# Side-chain changes at an antibody interface with a YopX domain protein

The target is a YopX protein domain-containing protein from Bacillales: MIKNGNYCIFKGEEYEMTEDMDGNLLILTDNPLSIKEGFIDRFNSKVFSKIVTPHEITNCYSIRTKGKLDGKVVNISKETTDQYYIGTSDSIIAQELGLEQTDKYYYDKWIPKDQVEVFEEKIDIKF

The starting binder is an antibody Fv: VH: EVQLVESGGGLVQPGGSLRLSCAASGFPFILFDMNWVRQAPGKGLEWVGFIGNEFNGGTTEYSTSVKGRFTISRDNSKNTLYLQMNSLRAEDTAVYYCARTRGGYILAFWGQGTLVTVSS VL: DIQMTQSPSSLSASVGDRVTITCRASSSIDYVHWYQQKPGKAPKLLIYDTSTLKSGVPSRFSGSGSGTDYTLTISSLQPEDFATYYCQQDDYYPWTFGQGTKLEIK

The predicted pose of the binder on its target:
Amino acid sequence: MIKNGNYCIFKGEEYEMTEDMDGNLLILTDNPLSIKEGFIDRFNSKVFSKIVTPHEITNCYSIRTKGKLDGKVVNISKETTDQYYIGTSDSIIAQELGLEQTDKYYYDKWIPKDQVEVFEEKIDIKF
Amino acid sequence: EVQLVESGGGLVQPGGSLRLSCAASGFPFILFDMNWVRQAPGKGLEWVGFIGNEFNGGTTEYSTSVKGRFTISRDNSKNTLYLQMNSLRAEDTAVYYCARTRGGYILAFWGQGTLVTVSS
Amino acid sequence: DIQMTQSPSSLSASVGDRVTITCRASSSIDYVHWYQQKPGKAPKLLIYDTSTLKSGVPSRFSGSGSGTDYTLTISSLQPEDFATYYCQQDDYYPWTFGQGTKLEIK
Repeated sequence: MIKNGNYCIFKGEEYEMTEDMDGNLLILTDNPLSIKEGFIDRFNSKVFSKIVTPHEITNCYSIRTKGKLDGKVVNISKETTDQYYIGTSDSIIAQELGLEQTDKYYYDKWIPKDQVEVFEEKIDIKF
Repeated sequence: EVQLVESGGGLVQPGGSLRLSCAASGFPFILFDMNWVRQAPGKGLEWVGFIGNEFNGGTTEYSTSVKGRFTISRDNSKNTLYLQMNSLRAEDTAVYYCARTRGGYILAFWGQGTLVTVSS
Repeated sequence: DIQMTQSPSSLSASVGDRVTITCRASSSIDYVHWYQQKPGKAPKLLIYDTSTLKSGVPSRFSGSGSGTDYTLTISSLQPEDFATYYCQQDDYYPWTFGQGTKLEIK
């Protein structure tokens, strides 16, 4: 399983963390019982969210799944049985690996799993 | 709330140097690209450059008007963005804004700016 | 470099008027963002990705366009809308702004 996300502890439990367009911190859950604790379905998606302040959260961290290919480090976003979807925002790495531009500042492509050494990168987040 | 507060502006002679700071708070600074944008008095906006976040290797890009003279850096332990300005010219006189994108583009959050005056 | 040219450079209008500001890129781009700036203040994002209103922006603001030609429209001008407006592209480095359109009360 590919893990990519930002996380924090709110009231002793781990939540995925993001922001809205205004820069407010959001914590997310798919648990509908969270409505009793002030979460709401802001996006009509059955994903419930709560706005929090930096003082309400602790132990924040980011996890990114990375791959090493031909001495280059790339992001890994998804997988099939035999392939990884690798990507980078670095145009030099993209050119060297033959990646296609698929977004404004991003290049990616499917690659066989046997060409990629996978690892996780964990970075502590400080407010 | 996202907050960006610039400091370090002032009067400097042509050929001189100045370092600007931008104190960031209210968001996880290390995850975001940071930008400098300037505005000469009575003129329009000019993007100065940016420095990337941890996940894009901290890369920098600069406008052609400042490349080679200005250096953007950041200290993620202090949630602070810097602009080192060298070889200053009269045309560098401007209000300098710290700005943050939403993700990798769209300058959605701005500080209030700090004035740099380059004059003899 | 992509040059962004706004038209008009200045405009006088009355409360209630419909106002259109255009922005032309020197070569094709995918998206334009629009900013409002009042004197002594930092720019404020109004519209991103050509047509999407930022949260809290009144629905009288709209954006459209593609390729090289983009527009900002204010359907019924209000007193608080008198400001300078900038378009901006971030498809290619260096990121560039239009020269600005000053919207003044008539």

Residues are numbered sequentially along each chain, and those of the binder are marked heavy or light. In the starting complex, heavy CDR-H1 and CDR-H2 meet a target surface formed by S62, R64, I123 and F127. Both chains approach target E19, M21 and D22, while CDR-L3 and CDR-H3 gather around the target loop bearing K104 and Y105. All structures and effects on binding described here are computed rather than measured. Each variant is made from the best design so far, the incumbent, and compared with it.

## CDR-L3 and the first two heavy-chain loops

Light Y93R replaces a CDR-L3 tyrosine that rests against target Y105. The predicted effect is an increase in binding, and the variant becomes the incumbent. The arginine lies against the same target residue. A cation can interact favorably with an aromatic ring, although the contacts alone do not explain the gain.

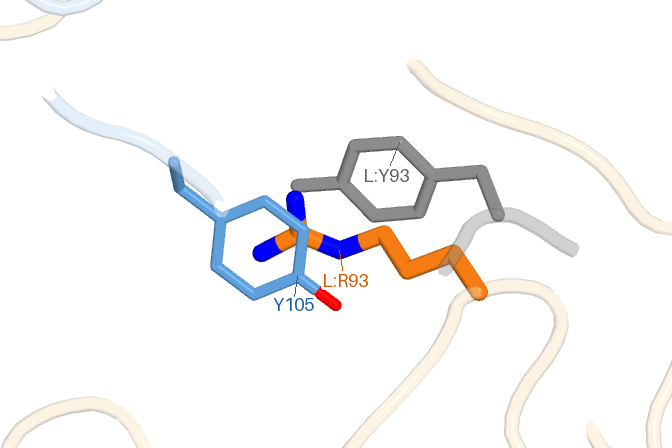
Light Y93R is shown beside target Y105, with the old side chain in gray, the new one in orange and the target in blue. In every panel, a dashed line is a polar contact in that particular model; some don't hold up in repeat predictions, and the text doesn't count them.

Heavy F32Y adds a hydroxyl to a CDR-H1 ring that lies against target E19. This is best read as a downgrade to modelled binding, and the phenylalanine stays. The tyrosine still meets E19 but gains no hydrogen bond to it, so its hydroxyl may lose contact with water without compensation.

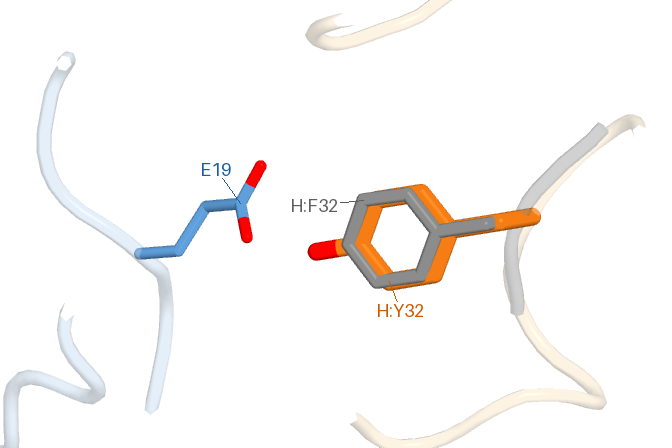
Heavy F32Y is shown beside target E19.

Heavy N53E and heavy F55H arrive together in CDR-H2, where the asparagine has no steady target contact and the phenylalanine covers target S62, R64 and I123. With the incumbent as the baseline, the pair raises predicted affinity, and both changes are carried forward. Heavy E53 likewise finds no lasting partner. Heavy H55 keeps the old ring's contacts, hydrogen bonds to target S62 and E121, and makes a backbone hydrogen bond with target K66, while heavy L31 settles against S62. An imidazole plausibly suits this partly polar surface, but the variant cannot apportion credit between the changes.

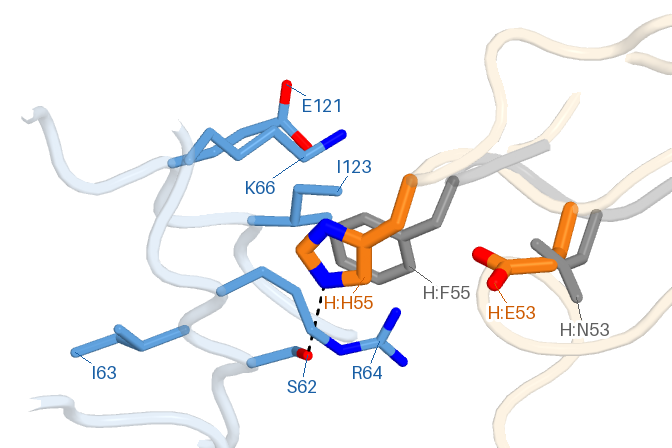
Heavy F55H and N53E are shown with target S62, I63, R64, K66, E121 and I123.

Heavy F32M exchanges the ring against target E19 for a flexible thioether chain. The binder bearing it is expected to hold the target as well as the incumbent, which remains in place. Methionine only grazes E19, suggesting that close packing here matters less than avoiding the extra length or polarity of tyrosine.

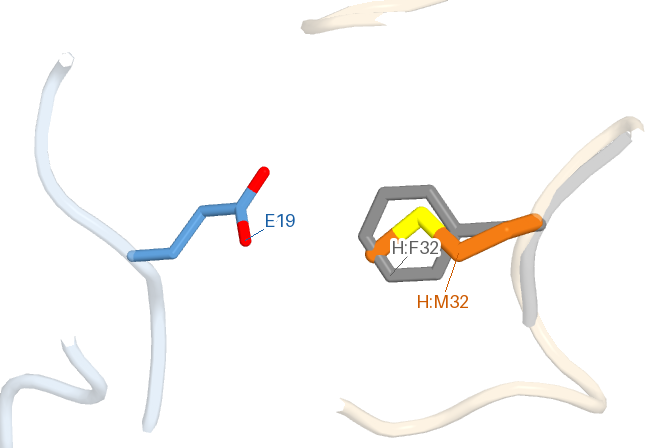
Heavy F32M is shown beside target E19.

Heavy F27Y alters a CDR-H1 residue that just brushes target F127. In the prediction, the variant looks neither better nor worse than the incumbent, and it is set aside. The tyrosine is equally marginal to the interface, which probably explains why its hydroxyl makes little difference.

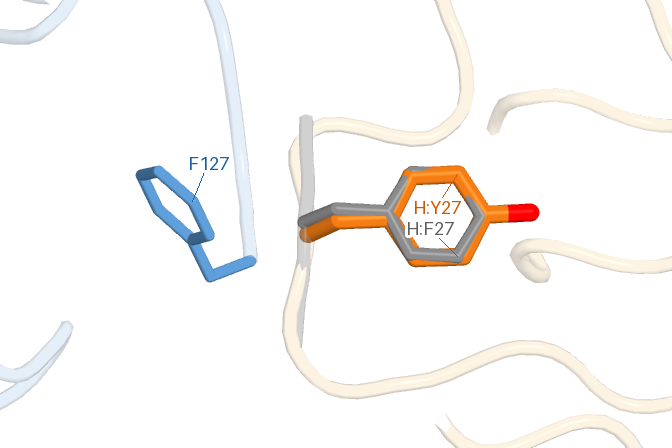
Heavy F27Y is shown near target F127.

## Contacts with target E19, Y105 and I123

Heavy R100Y removes a CDR-H3 arginine that forms a salt bridge with target E19. The calculation suggests unchanged binding, and the arginine is retained. Tyrosine hydrogen bonds to E19, while heavy R102 takes up a salt bridge with that glutamate and bonds to its backbone. This neighbor may be masking the cost of the lost charge.

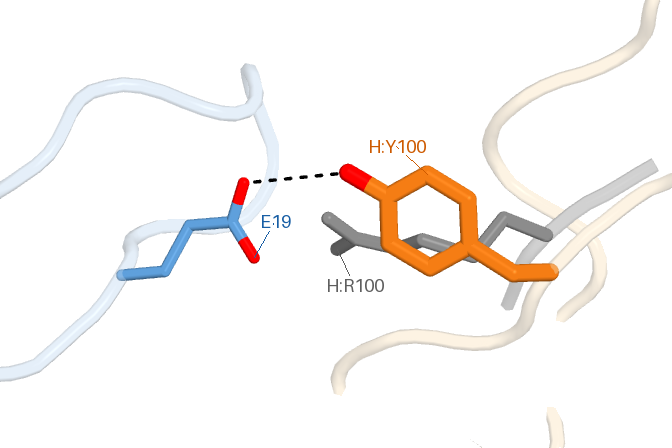
Heavy R100Y is shown beside target E19.

Light R93Y restores the starting residue in place of the arginine against target Y105. No appreciable change in binding is predicted, so the incumbent keeps its arginine. The tyrosine resumes its contact with Y105. The earlier advantage of arginine does not reappear after the CDR-H2 changes, so it may depend on the surrounding sequence.

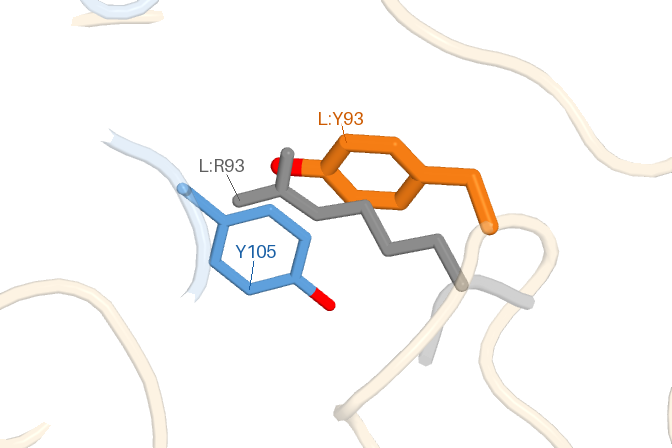
Light R93Y is shown beside target Y105.

Heavy I30N puts an amide where a CDR-H1 isoleucine leans on target I123. This amounts to a downgrade in computed binding, and it is discarded. Asparagine gives up that contact and hydrogen bonds to the backbone of target D124. A bond that must compete with water seems a poor exchange for packing between two aliphatic side chains.

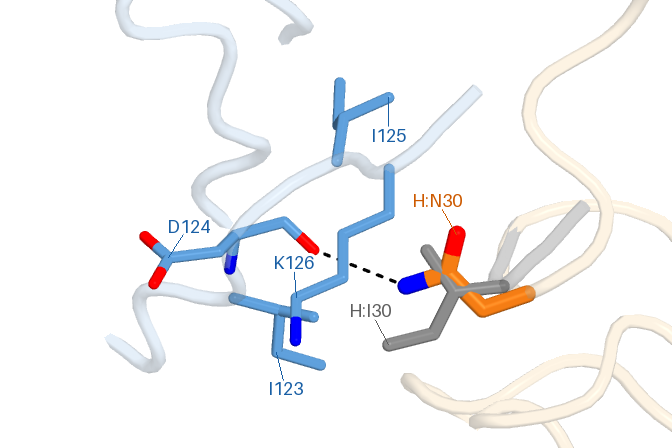
Heavy I30N is shown with target I123, D124, I125 and K126.

## CDR-H3 and target M21

Heavy R102A cuts a long, charged side chain lying against target M21 back to a methyl group. Relative to the incumbent, it raises predicted affinity by a large margin and is carried forward. Alanine still touches M21, and heavy I106 now joins it. Light K54 regains a salt bridge with target D22 and heavy H55 reaches target I63, while heavy V2 and F109 leave target G23. Removing bulk and charge beside the methionine probably lets the surrounding loops seat more comfortably.

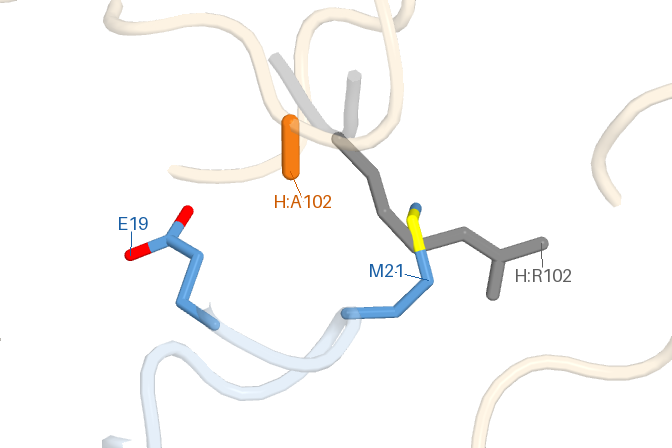
Heavy R102A is shown with target E19 and M21.

Heavy I106L moves the branch point of a side chain that now presses on target M21. The resulting binder is predicted to hold the target less well than the incumbent, and isoleucine stays. Leucine still meets M21 and light D91 gains packing against target K104, but heavy Y105 loses target K104 and Y105. Side-chain shape here may therefore govern how the adjoining loop sits.

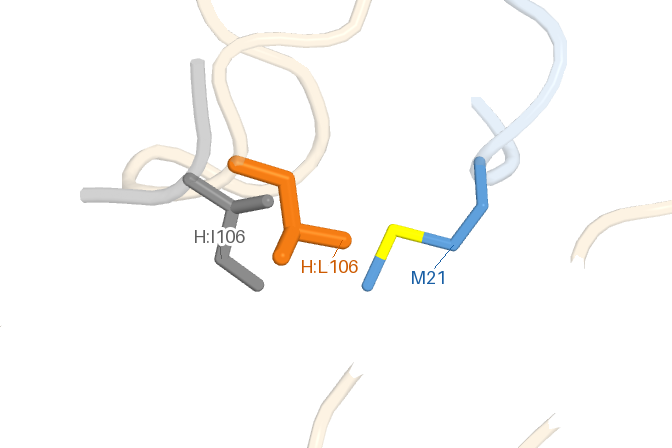
Heavy I106L is shown beside target M21.

## Polar contacts with target K104, E121 and D22

Light D91N neutralizes a CDR-L3 aspartate that has a salt bridge with target K104 and a backbone hydrogen bond with target Y105. The modelled variant looks as good a binder as the incumbent and does not replace it. The backbone bond survives and the salt bridge is lost. Light D90 also pairs with K104, which may make a second acid dispensable.

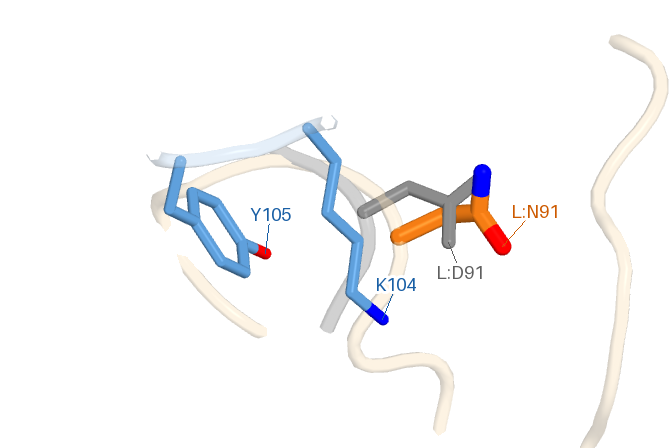
Light D91N is shown with target K104 and Y105.

Heavy H55F reverts the histidine that hydrogen bonds to target S62 and E121 and lies along I63, R64 and I123. Computation suggests unchanged binding, and histidine is kept. Phenylalanine loses those hydrogen bonds and the I63 contact but retains the other packing and the backbone bond with target K66. Either ring apparently serves in this background, so the earlier paired gain cannot simply be assigned to histidine.

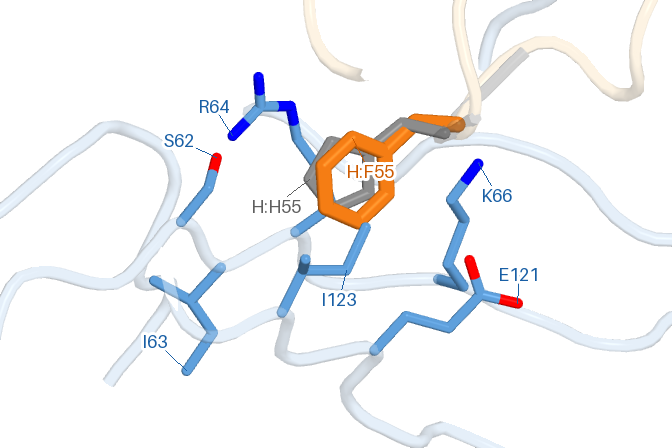
Heavy H55F is shown with target S62, I63, R64, K66, E121 and I123.

Light S55R replaces a CDR-L2 serine that hydrogen bonds to target D22. Predicted affinity stays at the incumbent's level, and the change is not adopted. Arginine lies against D22 and forms a salt bridge with it. Because light K54 already pairs with this acid, another cation may add little.

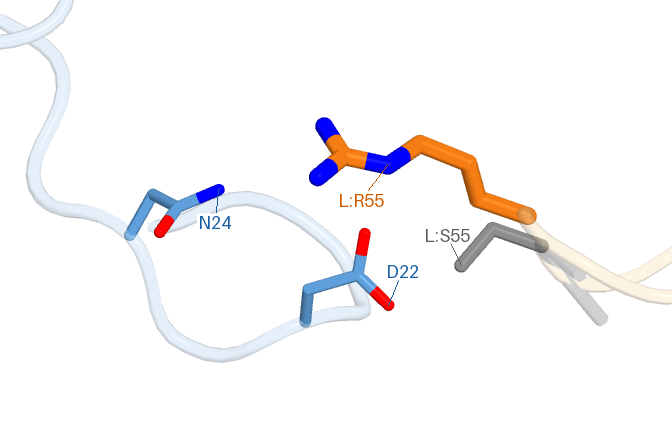
Light S55R is shown with target D22 and N24.

## CDR-H3 and neighboring CDR-L2

Heavy I106F substitutes an aromatic ring for the isoleucine on target M21. The binder carrying it is expected to bind about as well as the incumbent, which stands. Phenylalanine keeps the M21 contact, and heavy V2 and F109 return to target G23, but heavy A102 loses M21 and heavy H55 loses target I63. These gains and losses may roughly cancel.

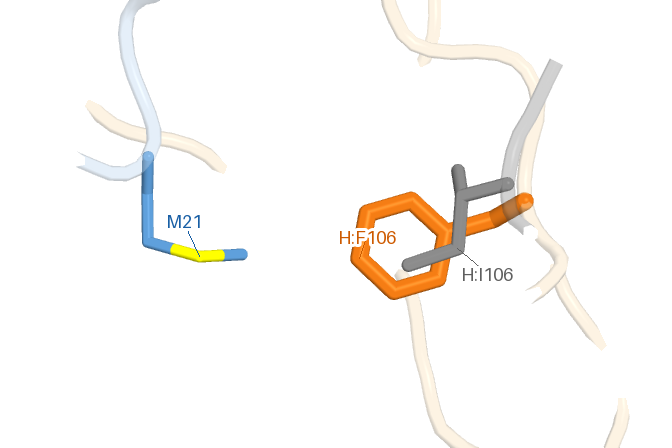
Heavy I106F is shown beside target M21.

Heavy I106V and light S55F together alter the isoleucine on target M21 and the serine bonded to target D22. The modelled variant looks like a worse binder than the incumbent, and neither change is kept. Valine scarcely reaches M21, phenylalanine rests on D22 without a hydrogen bond, and light D91 loses its salt bridge with target K104. Looser packing on the methionine, a nonpolar ring against an acid, or both could be responsible.

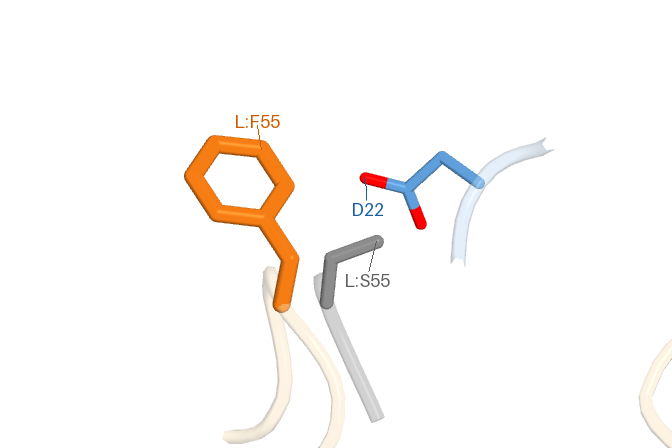
Light S55F is shown beside target D22.

Light S55T adds a methyl group to the serine that hydrogen bonds to target D22. The calculation points to unchanged binding, and serine remains. Threonine preserves the bond and adds some packing on D22, consistent with a position that accepts hydrogen-bond donors of different sizes.

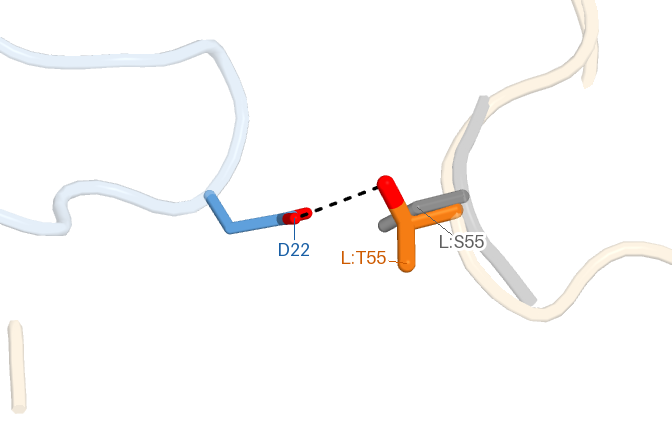
Light S55T is shown beside target D22.

Heavy Y105L replaces the CDR-H3 ring that lies against target K104 and Y105. The predicted effect on binding is negligible, and the incumbent is unchanged. Leucine touches only Y105 of that pair, while light K54 gains contact with target M21. An aromatic ring thus seems unnecessary, and its lost contact with K104 is unlikely by itself to explain the result for heavy I106L.

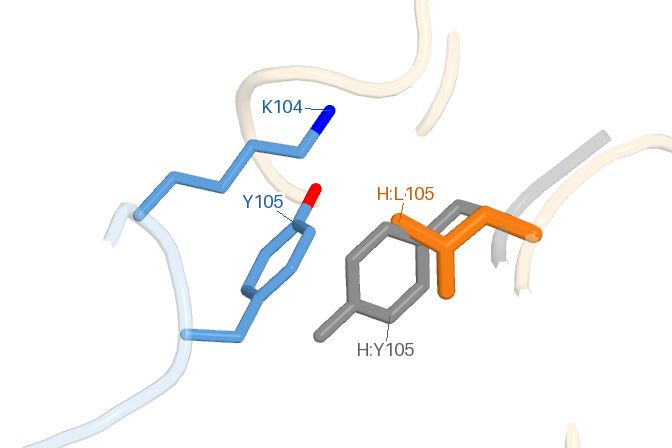
Heavy Y105L is shown with target K104 and Y105.

## The interface as a whole

The best design carries heavy N53E, F55H and R102A with light Y93R. It is predicted to bind far better than the starting design, and its interface is modelled with confidence.

Its sequence is: VH: EVQLVESGGGLVQPGGSLRLSCAASGFPFILFDMNWVRQAPGKGLEWVGFIGEEHNGGTTEYSTSVKGRFTISRDNSKNTLYLQMNSLRAEDTAVYYCARTAGGYILAFWGQGTLVTVSS VL: DIQMTQSPSSLSASVGDRVTITCRASSSIDYVHWYQQKPGKAPKLLIYDTSTLKSGVPSRFSGSGSGTDYTLTISSLQPEDFATYYCQQDDYRPWTFGQGTKLEIK

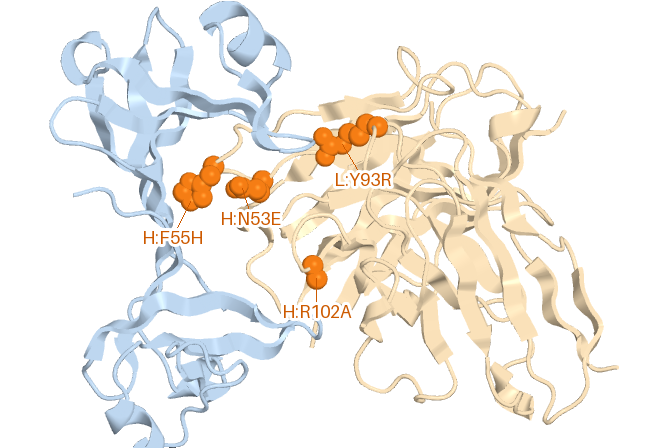
The final complex is shown with the target in pale blue, the binder in pale orange and the side chains that differ from the start as orange spheres.

The predictions most clearly favor nonpolar packing around target M21, with small alanine rather than arginine at heavy 102 and isoleucine or phenylalanine at heavy 106. The nearby target acids take polar partners: arginine or tyrosine at heavy 100 for E19, though tyrosine is tested only with heavy R102 present, and light K54 plus serine, threonine or arginine at light 55 for D22.

Around target I123, the predictions favor an aliphatic residue at heavy 30 and accept histidine or phenylalanine at heavy 55, leaving the contribution of heavy E53 unresolved. Target K104 and Y105 are held by CDR-L3 through acidic side chains, backbone hydrogen bonds and light W95, with some latitude at light 91, light 93 and heavy 105. The choices predicted to weaken binding are tyrosine at heavy 32, asparagine at heavy 30, leucine at heavy 106, and valine at heavy 106 combined with phenylalanine at light 55.